Target, an archaeal CYTH domain-containing protein: MSSHMEIERRFLVDGRSQQPWRNQAQSIHNIEQYYLQASNLNLDEEGNLCLSDVIMVRPSQEEIDIFESGADWIPRIRIKDGISIFTVKGPRKGASGLELEWVVEDAAAASVLRWGPFPNVKKTRYCVTGADGLVWEIDEFEGALAGLILAEVELSSEQQVVELPAWVGIELTGLRNWSNAALADTLMANL

Starting design, a 64-residue minibinder: METTAEIIEGLYAFWDKYPNPEMIGDKVIINIDGELKEMTKEELEEYIEQYIKEWMEEQRRKRQ

Co-folded model of the target and the binder:
Amino acid sequence: MSSHMEIERRFLVDGRSQQPWRNQAQSIHNIEQYYLQASNLNLDEEGNLCLSDVIMVRPSQEEIDIFESGADWIPRIRIKDGISIFTVKGPRKGASGLELEWVVEDAAAASVLRWGPFPNVKKTRYCVTGADGLVWEIDEFEGALAGLILAEVELSSEQQVVELPAWVGIELTGLRNWSNAALADTLMANL
Amino acid sequence: METTAEIIEGLYAFWDKYPNPEMIGDKVIINIDGELKEMTKEELEEYIEQYIKEWMEEQRRKRQ
């Protein structure tokens, strides 16, 4: 299996009465995510992955080979508990898609984010490990998306059997209009 | 223009009406008014969006 293949399922969560994940969480994270323009993404002659003239990271040769073999990458900056994370996501097929991700310098992330505004979402993530050992990430969205709660579970294969918690509802896996990027675009369009 | 809050409320109303769609491979099995229907993910997405639009219009009419 490719170590850069992300396999995950995504669900609507009913938190209208009870929020049991808050008491079960092993970690809680504050996340702000910004969706950047693919046209600014480039590899320079030195092997740096850049957004326009800002060097974001120097990937390994394996990561460069994957990046050059792929297409339609969506660049994203995530601020997670004050840590800047740069991600490029390839197209998804079902539950699976390529993803390359790096912790980057805060100054590089800040330089890019000053170009904004960019489509973005803000959420609190609760990480809960189930009895089967699977890690659930329950995202409580904030601001204009307040009231929306989504859960994701990362899988080792598309065929992995998942015991669904009682609080998950409609599976949204692969529904493009309910992705974080689409939700961020909806907020931007309303501004 | 629909508010994001109304769209979210509509999604939860969809869930209340159709609580257990089942994903099987690339297909979804959903019980619509007592009949099991098979649709693609694209068709489900369109169905949810149409439901939310109609639900929001109904809620706004009730508030008049």
């Amino acid at each position: 299996m490719s170590s850069h293949m992300e396999i995950e399922r995504r669900f609507l969560v009913d938190g209208r009465s009870q929020q049991p994940w808050r008491n079960q969480a092993q970690s809680i994270h504050n996340i702000e995510q910004y969706y950047l323009q693919a046209s600014n993404l480039n590899l320079d002659e030195e092997g740096n992955l850049c957004l326009s003239d800002v060097i974001m990271v120097r990937p390994s040769q394996e990561e460069i080979d994957i990046f050059e073999s792929g297409a339609d990458w969506i660049p994203r900056i995530r601020i997670k508990d004050g840590i800047s994370i740069f991600t490029v996501k390839g197209p998804r097929k079902g539950a699976s898609g390529l993803e390359l991700e790096w912790v980057v310098e805060d100054a590089a992330a800040a330089s890019v984010l000053r170009w904004g505004p960019f489509p973005n979402v803000k959420k609190t993530r609760y990480c809960v490990t189930g009895a089967d050992g699977l890690v659930w990430e329950i995202d409580e969205f904030e601001g204009a998306l307040a009231g929306l709660i989504l859960a994701e579970v990362e899988l080792s294969s598309e065929q992995q059997v998942v015991e669904l918690p009682a609080w998950v509802g409609i599976e949204l896996t692969g529904l493009r209009n309910w992705s974080n990027a689409a939700l961020a675009d909806t907020l931007m369009a309303n501004l | 223009m629909e508010t994001t809050a109304e769209i979210i409320e509509g999604l939860y109303a969809f869930w209340d009406k159709y609580p257990n769609p089942e994903m099987i491979g690339d297909k979804v099995i959903i019980n619509i008014d007592g009949e099991l229907k098979e649709m693609t993910k694209e068709e489900l997405e369109e169905y949810i969006e149409q439901y939310i639009k109609e639900w929001m219009e109904e809620q706004r009419r009730k508030r008049q």

The site is mostly loops, with a little strand and helix. The target offers nonpolar side chains at L12, L145, L148, I170, L175 and W178, alongside the charged D14 and R16 and several accessible backbone groups. The binder's first helix lies against the target's L12 region and reaches I170, while its second runs past target residues L175 to W178. All structures and binding effects described here come from computation, and none has been measured in a laboratory.

## Step 1: K41F

K41F, in the binder's second helix, gives a predicted loss in binding. The lysine rests against target L175, and so does the phenylalanine. The ring thus finds no new partner while the charge and flexibility of lysine are given up, though the contacts alone do not explain the loss. The starting sequence remains the working design.

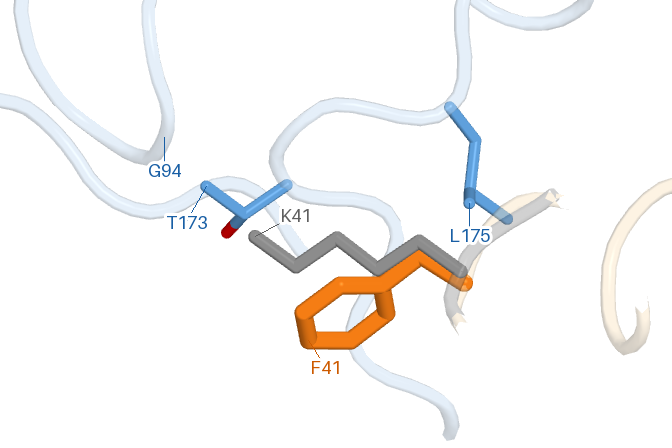
K41F is shown near target G94, T173 and L175, with the old side chain gray, the new one orange and target residues blue. In every panel, a dashed line is a polar contact in that particular model; the text goes by what most predictions agree on, which may be fewer bonds.

## Step 2: W15F+D16P

W15F+D16P, in the first helix, is predicted to impair binding severely. The binder's tryptophan spreads across target L12 to D14 and V168 to I170, whereas phenylalanine reaches only L12 and I170. Next door, the aspartate's salt bridge to target R16 gives way to a glancing contact from proline, which also lacks the backbone NH that a helix normally uses. Either change could be responsible, and neither is kept.

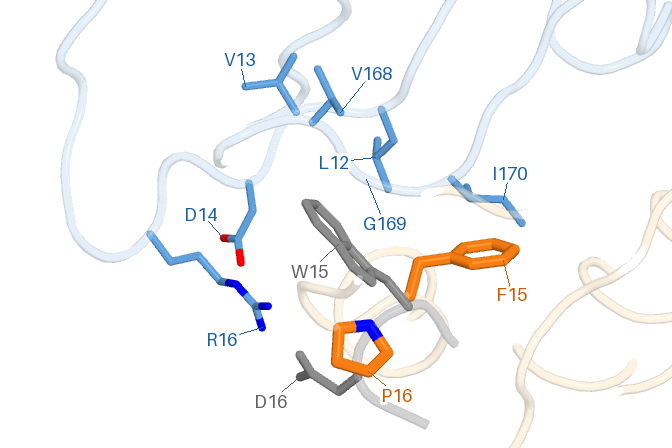
W15F+D16P is shown with target L12 to D14, R16 and V168 to I170.

## Step 3: Y12M

Y12M brings a large predicted loss and is dropped. The binder's Y12, in the first helix, leans on target L12 and R16 and hydrogen-bonds to the backbone of V13 and I149. Methionine still meets L12 and R16, and touches D14, but it has no hydroxyl to make those bonds. The hydrogen bond from binder T4 to target N190 disappears too, suggesting that the tyrosine helps position the whole helix.

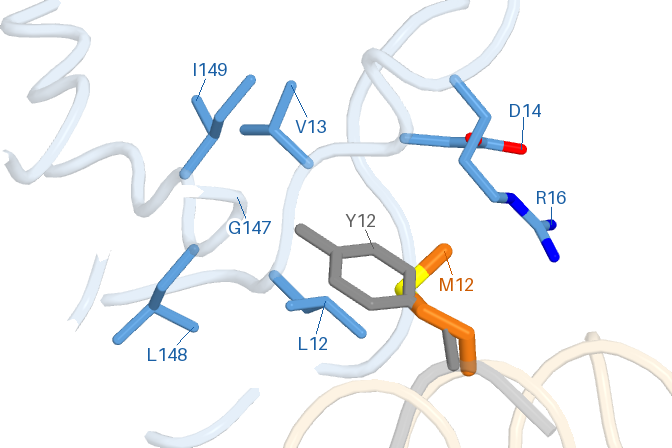
Y12M is shown among target L12, V13, R16 and I149.

## Step 4: Y12I

With Y12I, the design is far inferior by the score, so tyrosine stays. The short, branched isoleucine touches only target R16. Contact with L12 is gone, as are the backbone hydrogen bonds, and binder T4 again lets go of target N190. Nonpolar character alone seems insufficient at this position.

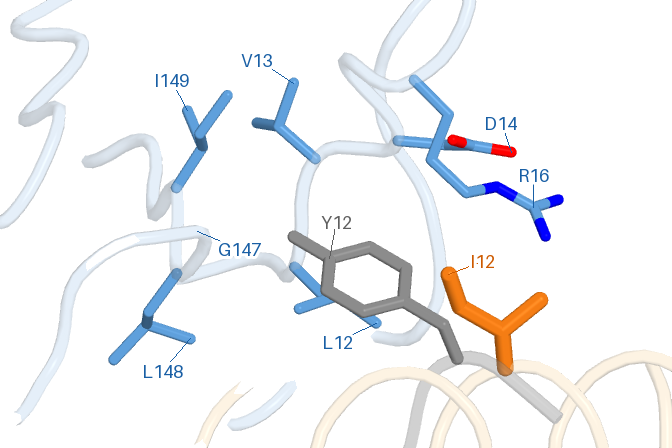
Y12I is shown with target L12, V13, R16 and I149.

## Step 5: I7V

I7V is predicted to be tolerated, with no clear effect either way. Isoleucine at this spot in the first helix contacts target W178, and the smaller valine contacts L191 instead. Trading one nonpolar contact for another may explain the even result. The working design keeps I7.

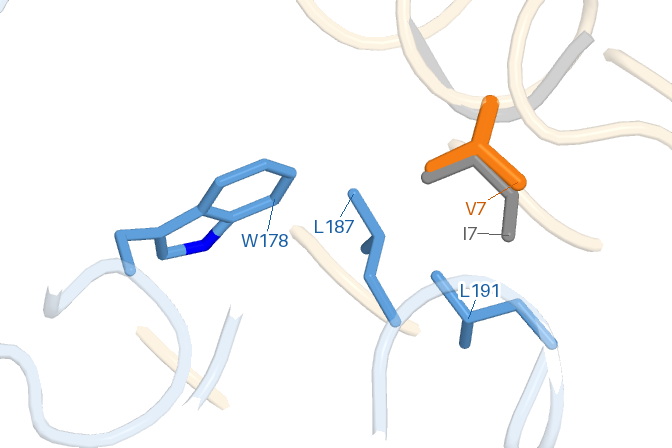
I7V is shown beside target W178, L187 and L191.

## Step 6: Y12K

Y12K is predicted to be highly damaging and is set aside. The complex cannot be modelled reliably, so there are no new contacts to interpret. Plausibly, a flexible lysine cannot reproduce the tyrosine's combination of a flat ring and a precisely placed hydroxyl, and its positive charge would be unwelcome near target R16.

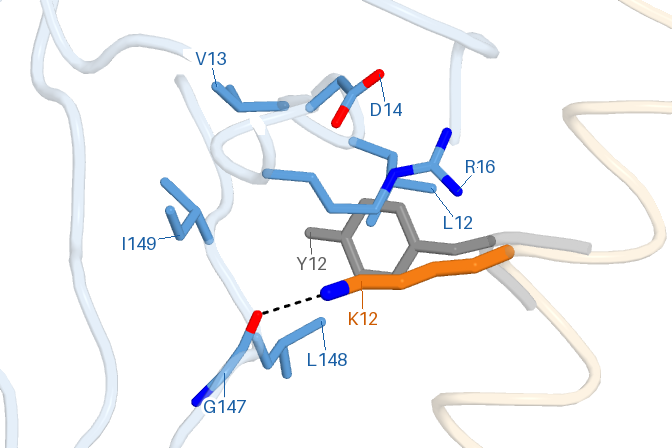
Y12K is shown with target L12, V13, R16 and I149.

## Step 7: E45H

A large predicted loss follows from E45H, in the second helix. The binder's glutamate lies against target L175 and N177 and hydrogen-bonds to the backbone of R176 and N177. Histidine touches and bonds to N177 only, giving up L175 and the R176 backbone. A carboxylate is well suited to accepting hydrogen bonds from neighboring backbone NH groups, which an imidazole probably cannot match. Glutamate is retained.

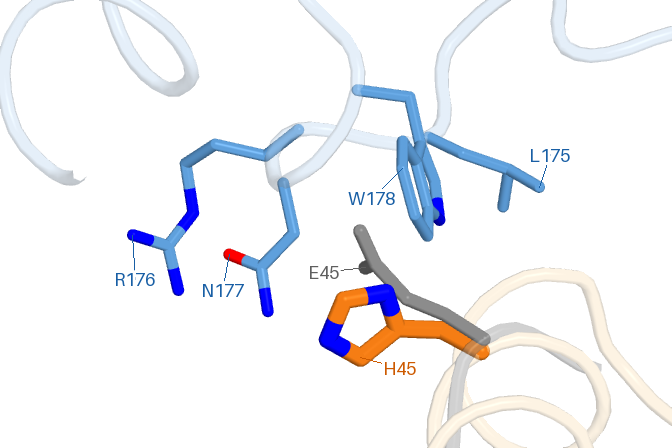
E45H is shown against target L175 to W178.

## Step 8: E45F

E45F is predicted to impair binding sharply and is discarded. The phenylalanine keeps contact with target L175 and finds I170, E171 and L172, but it cannot form the backbone hydrogen bonds to R176 and N177. Binder W15 also loses its contact with target I170. The added surface contact apparently does not make up for what is lost.

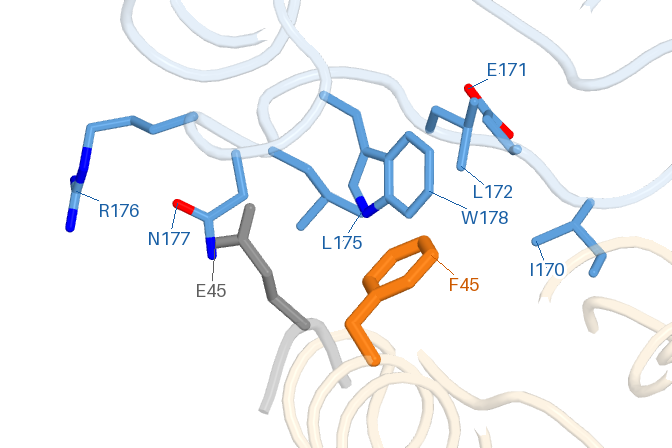
E45F is shown with target I170 to L172 and L175 to W178.

## Step 9: L11M+E45D

L11M+E45D gives a predicted gain and becomes the working design. In the first helix, methionine contacts target L12 and W178, just as leucine does. In the second, aspartate preserves the glutamate's contacts with L175 and N177 and its hydrogen bonds to the R176 and N177 backbone.

The differences appear nearby. Binder K41 now touches target G174 and binder L44 touches L175, while the bond from binder E49 to target N177 is lost. A shorter acid may draw the second helix closer to this loop, but the two changes arrive together, so neither can be credited alone.

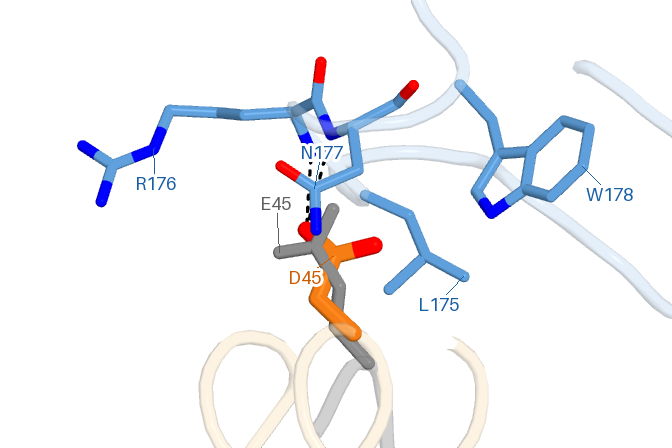
E45D is shown against target L175 to W178.

## Step 10: D45F

D45F leaves the design far inferior by the score, and aspartate stays. No dependable binding arrangement emerges, so the new contacts are unknown. Phenylalanine has no way to replace the aspartate's hydrogen bonds to the target's R176 and N177 backbone. Together with steps 7 and 8, this suggests that position 45 needs a carboxylate.

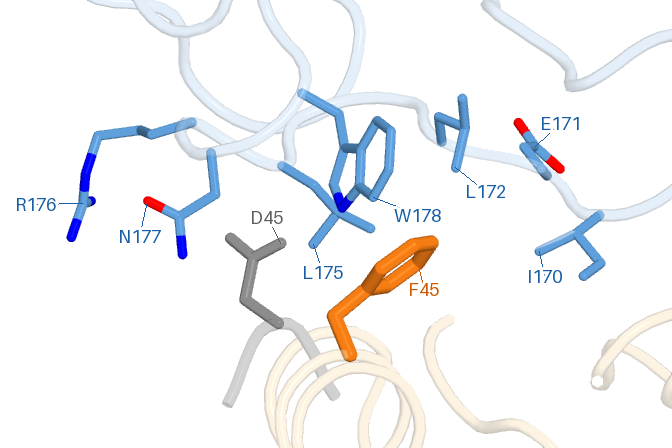
D45F is shown with target I170 to L172 and L175 to W178.

## Step 11: W15Q

W15Q is predicted to improve binding and joins L11M+E45D in the working design. Glutamine gives up the tryptophan's contacts with target V13, D14 and V168, keeps L12, G169 and I170, and adds a hydrogen bond to the I170 backbone. Binder M23, on a strand, also gains contact with target L172 and T173.

The amide probably suits this spot because it can pair with the loop's backbone, and its smaller size may let the neighboring strand settle closer. Bulk is evidently not required here, which cautions against blaming the loss in step 2 simply on a smaller ring.

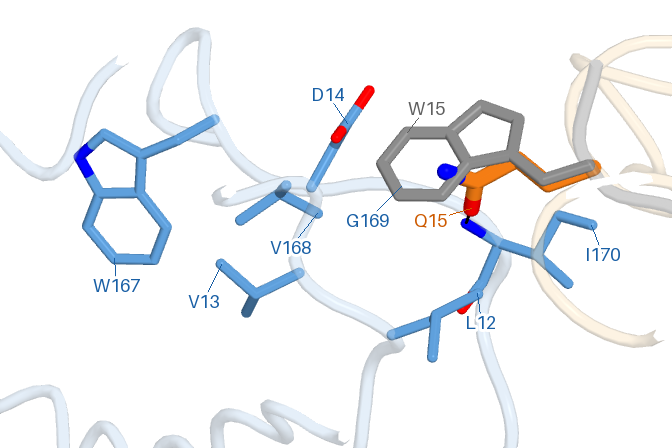
W15Q is shown between target L12 to D14 and W167 to I170.

## Step 12: E42D

E42D leaves predicted binding essentially unchanged. The glutamate, in the second helix, has no persistent partner on the target, while the aspartate forms a salt bridge with R176. Ion pairs at an interface edge often contribute little because water competes for both charges, and that may apply here. The change is not carried forward.

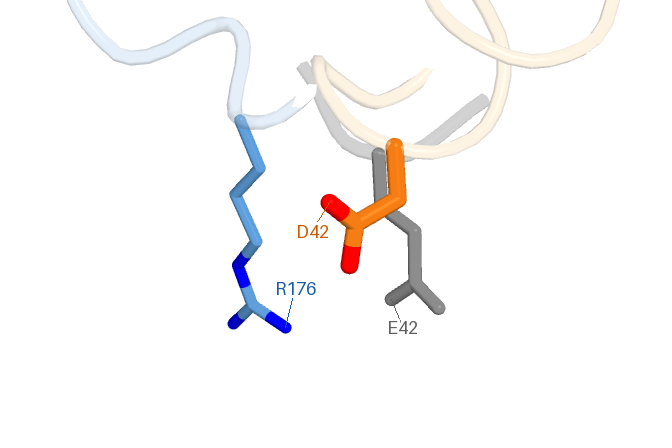
E42D is shown beside target R176.

## Step 13: M1K+E42D

M1K+E42D is predicted to be tolerated without a clear benefit, and the working design stands. Neither methionine nor lysine at the binder's N-terminus engages the target consistently. D42 again pairs with target R176, and binder Y12 picks up a contact with target V13. The result matches E42D alone, suggesting that M1K matters little.

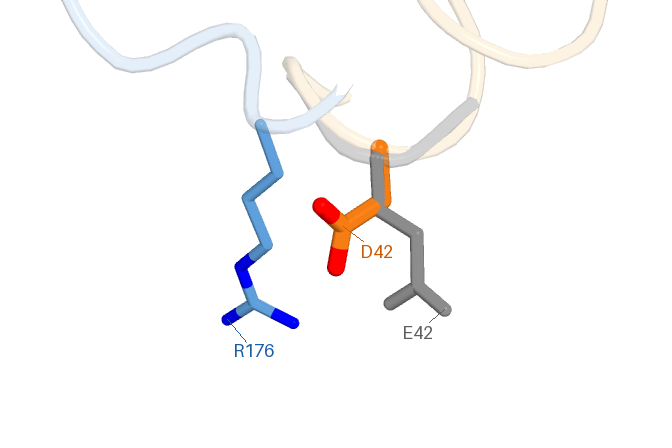
E42D is shown with target R176.

## Step 14: Y12L+K41L

Y12L+K41L produces a predicted loss and is not adopted. Leucine at binder position 12 touches target D14 and R16 but loses L12 and the backbone bonds to V13 and I149. In the working design, K41 hydrogen-bonds to the backbone of target T173, and leucine forfeits that bond while keeping contact with G174 and L175. Binder M23 also withdraws from target L172, T173 and L175. Both changes remove hydrogen bonds to the target's backbone, so either or both may contribute.

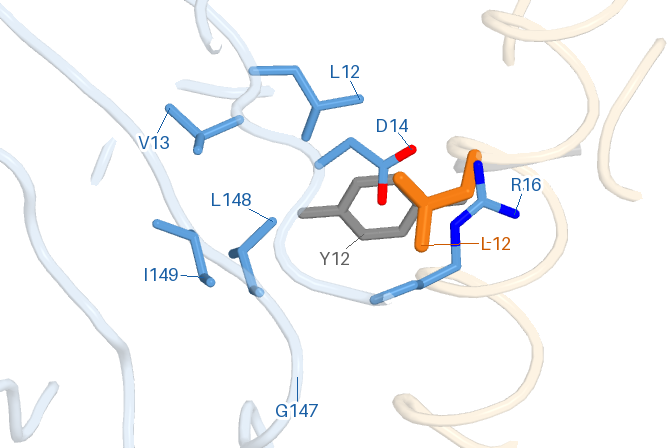
Y12L is shown among target L12, D14, R16 and I149.

## Step 15: K41E+I48L

K41E+I48L, both in the second helix, is predicted to be very damaging, and the pair is dropped. Glutamate at 41 retains only target G174, losing L175 and the bond to the T173 backbone. Leucine at 48 meets target W178, as isoleucine does. Binder M11 gains target L172, and binder D45 and E49 gain hydrogen bonds to N177, but M23 loses L172 and L175.

The charge reversal is the likelier cause, since a carboxylate cannot donate a hydrogen bond to a backbone carbonyl as lysine can. However, I48L is not tested alone and may share the responsibility.

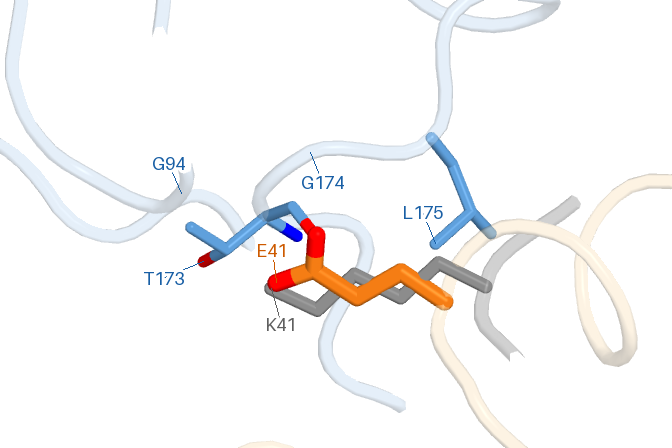
K41E is shown near target G94 and T173 to L175.

## The final design

The best design overall carries L11M+W15Q+E45D. It is far superior to the start by the score, and its interface is predicted with confidence.

Final sequence: METTAEIIEGMYAFQDKYPNPEMIGDKVIINIDGELKEMTKEELDEYIEQYIKEWMEEQRRKRQ

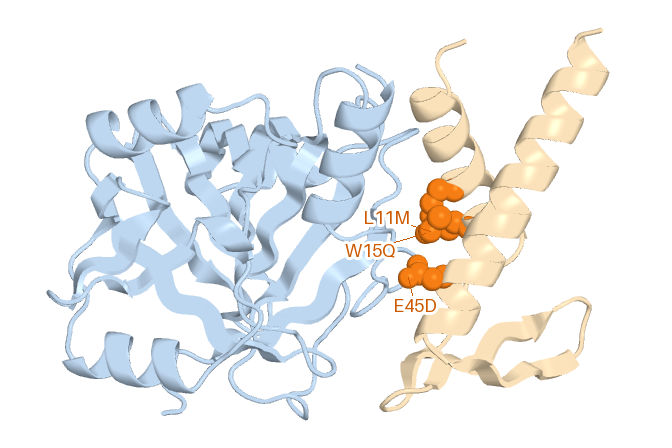
The final complex is shown with the target pale blue, the binder pale orange and the side chains that differ from the start as orange spheres.

## What this target wants

The predictions favor side chains that hydrogen-bond to the target's backbone. At binder position 12 that means tyrosine, reaching V13 and I149. At 45 it means an acid facing R176 and N177, with aspartate in the best design. Glutamine at 15 pairs with I170, and lysine at 41 pairs with T173 while lying along G174 and L175.

Around these, the modelled interface relies on nonpolar contacts, most of them not tested individually. Binder I8 meets target L145 and L148, M11 meets L12 and W178, and F14 and P21 cover I170. Binder M23 and L44 lie against target L175, and I48 and I52 against W178. Binder T4 bonds to target N190, and binder D16 pairs with target R16, although it also sits near the like-charged D14.

The predictions argue against replacing Y12 with an aliphatic or basic residue, putting a ring at 45, or exchanging K41 for phenylalanine. Proline at 16 and leucine or glutamate at 41 are also suspect, though they appear only in paired changes. Positions 1, 7 and 42 tolerate the substitutions tried without a predicted gain. On this target, a larger side chain or an extra salt bridge appears to count for less than a well-placed hydrogen bond to the backbone.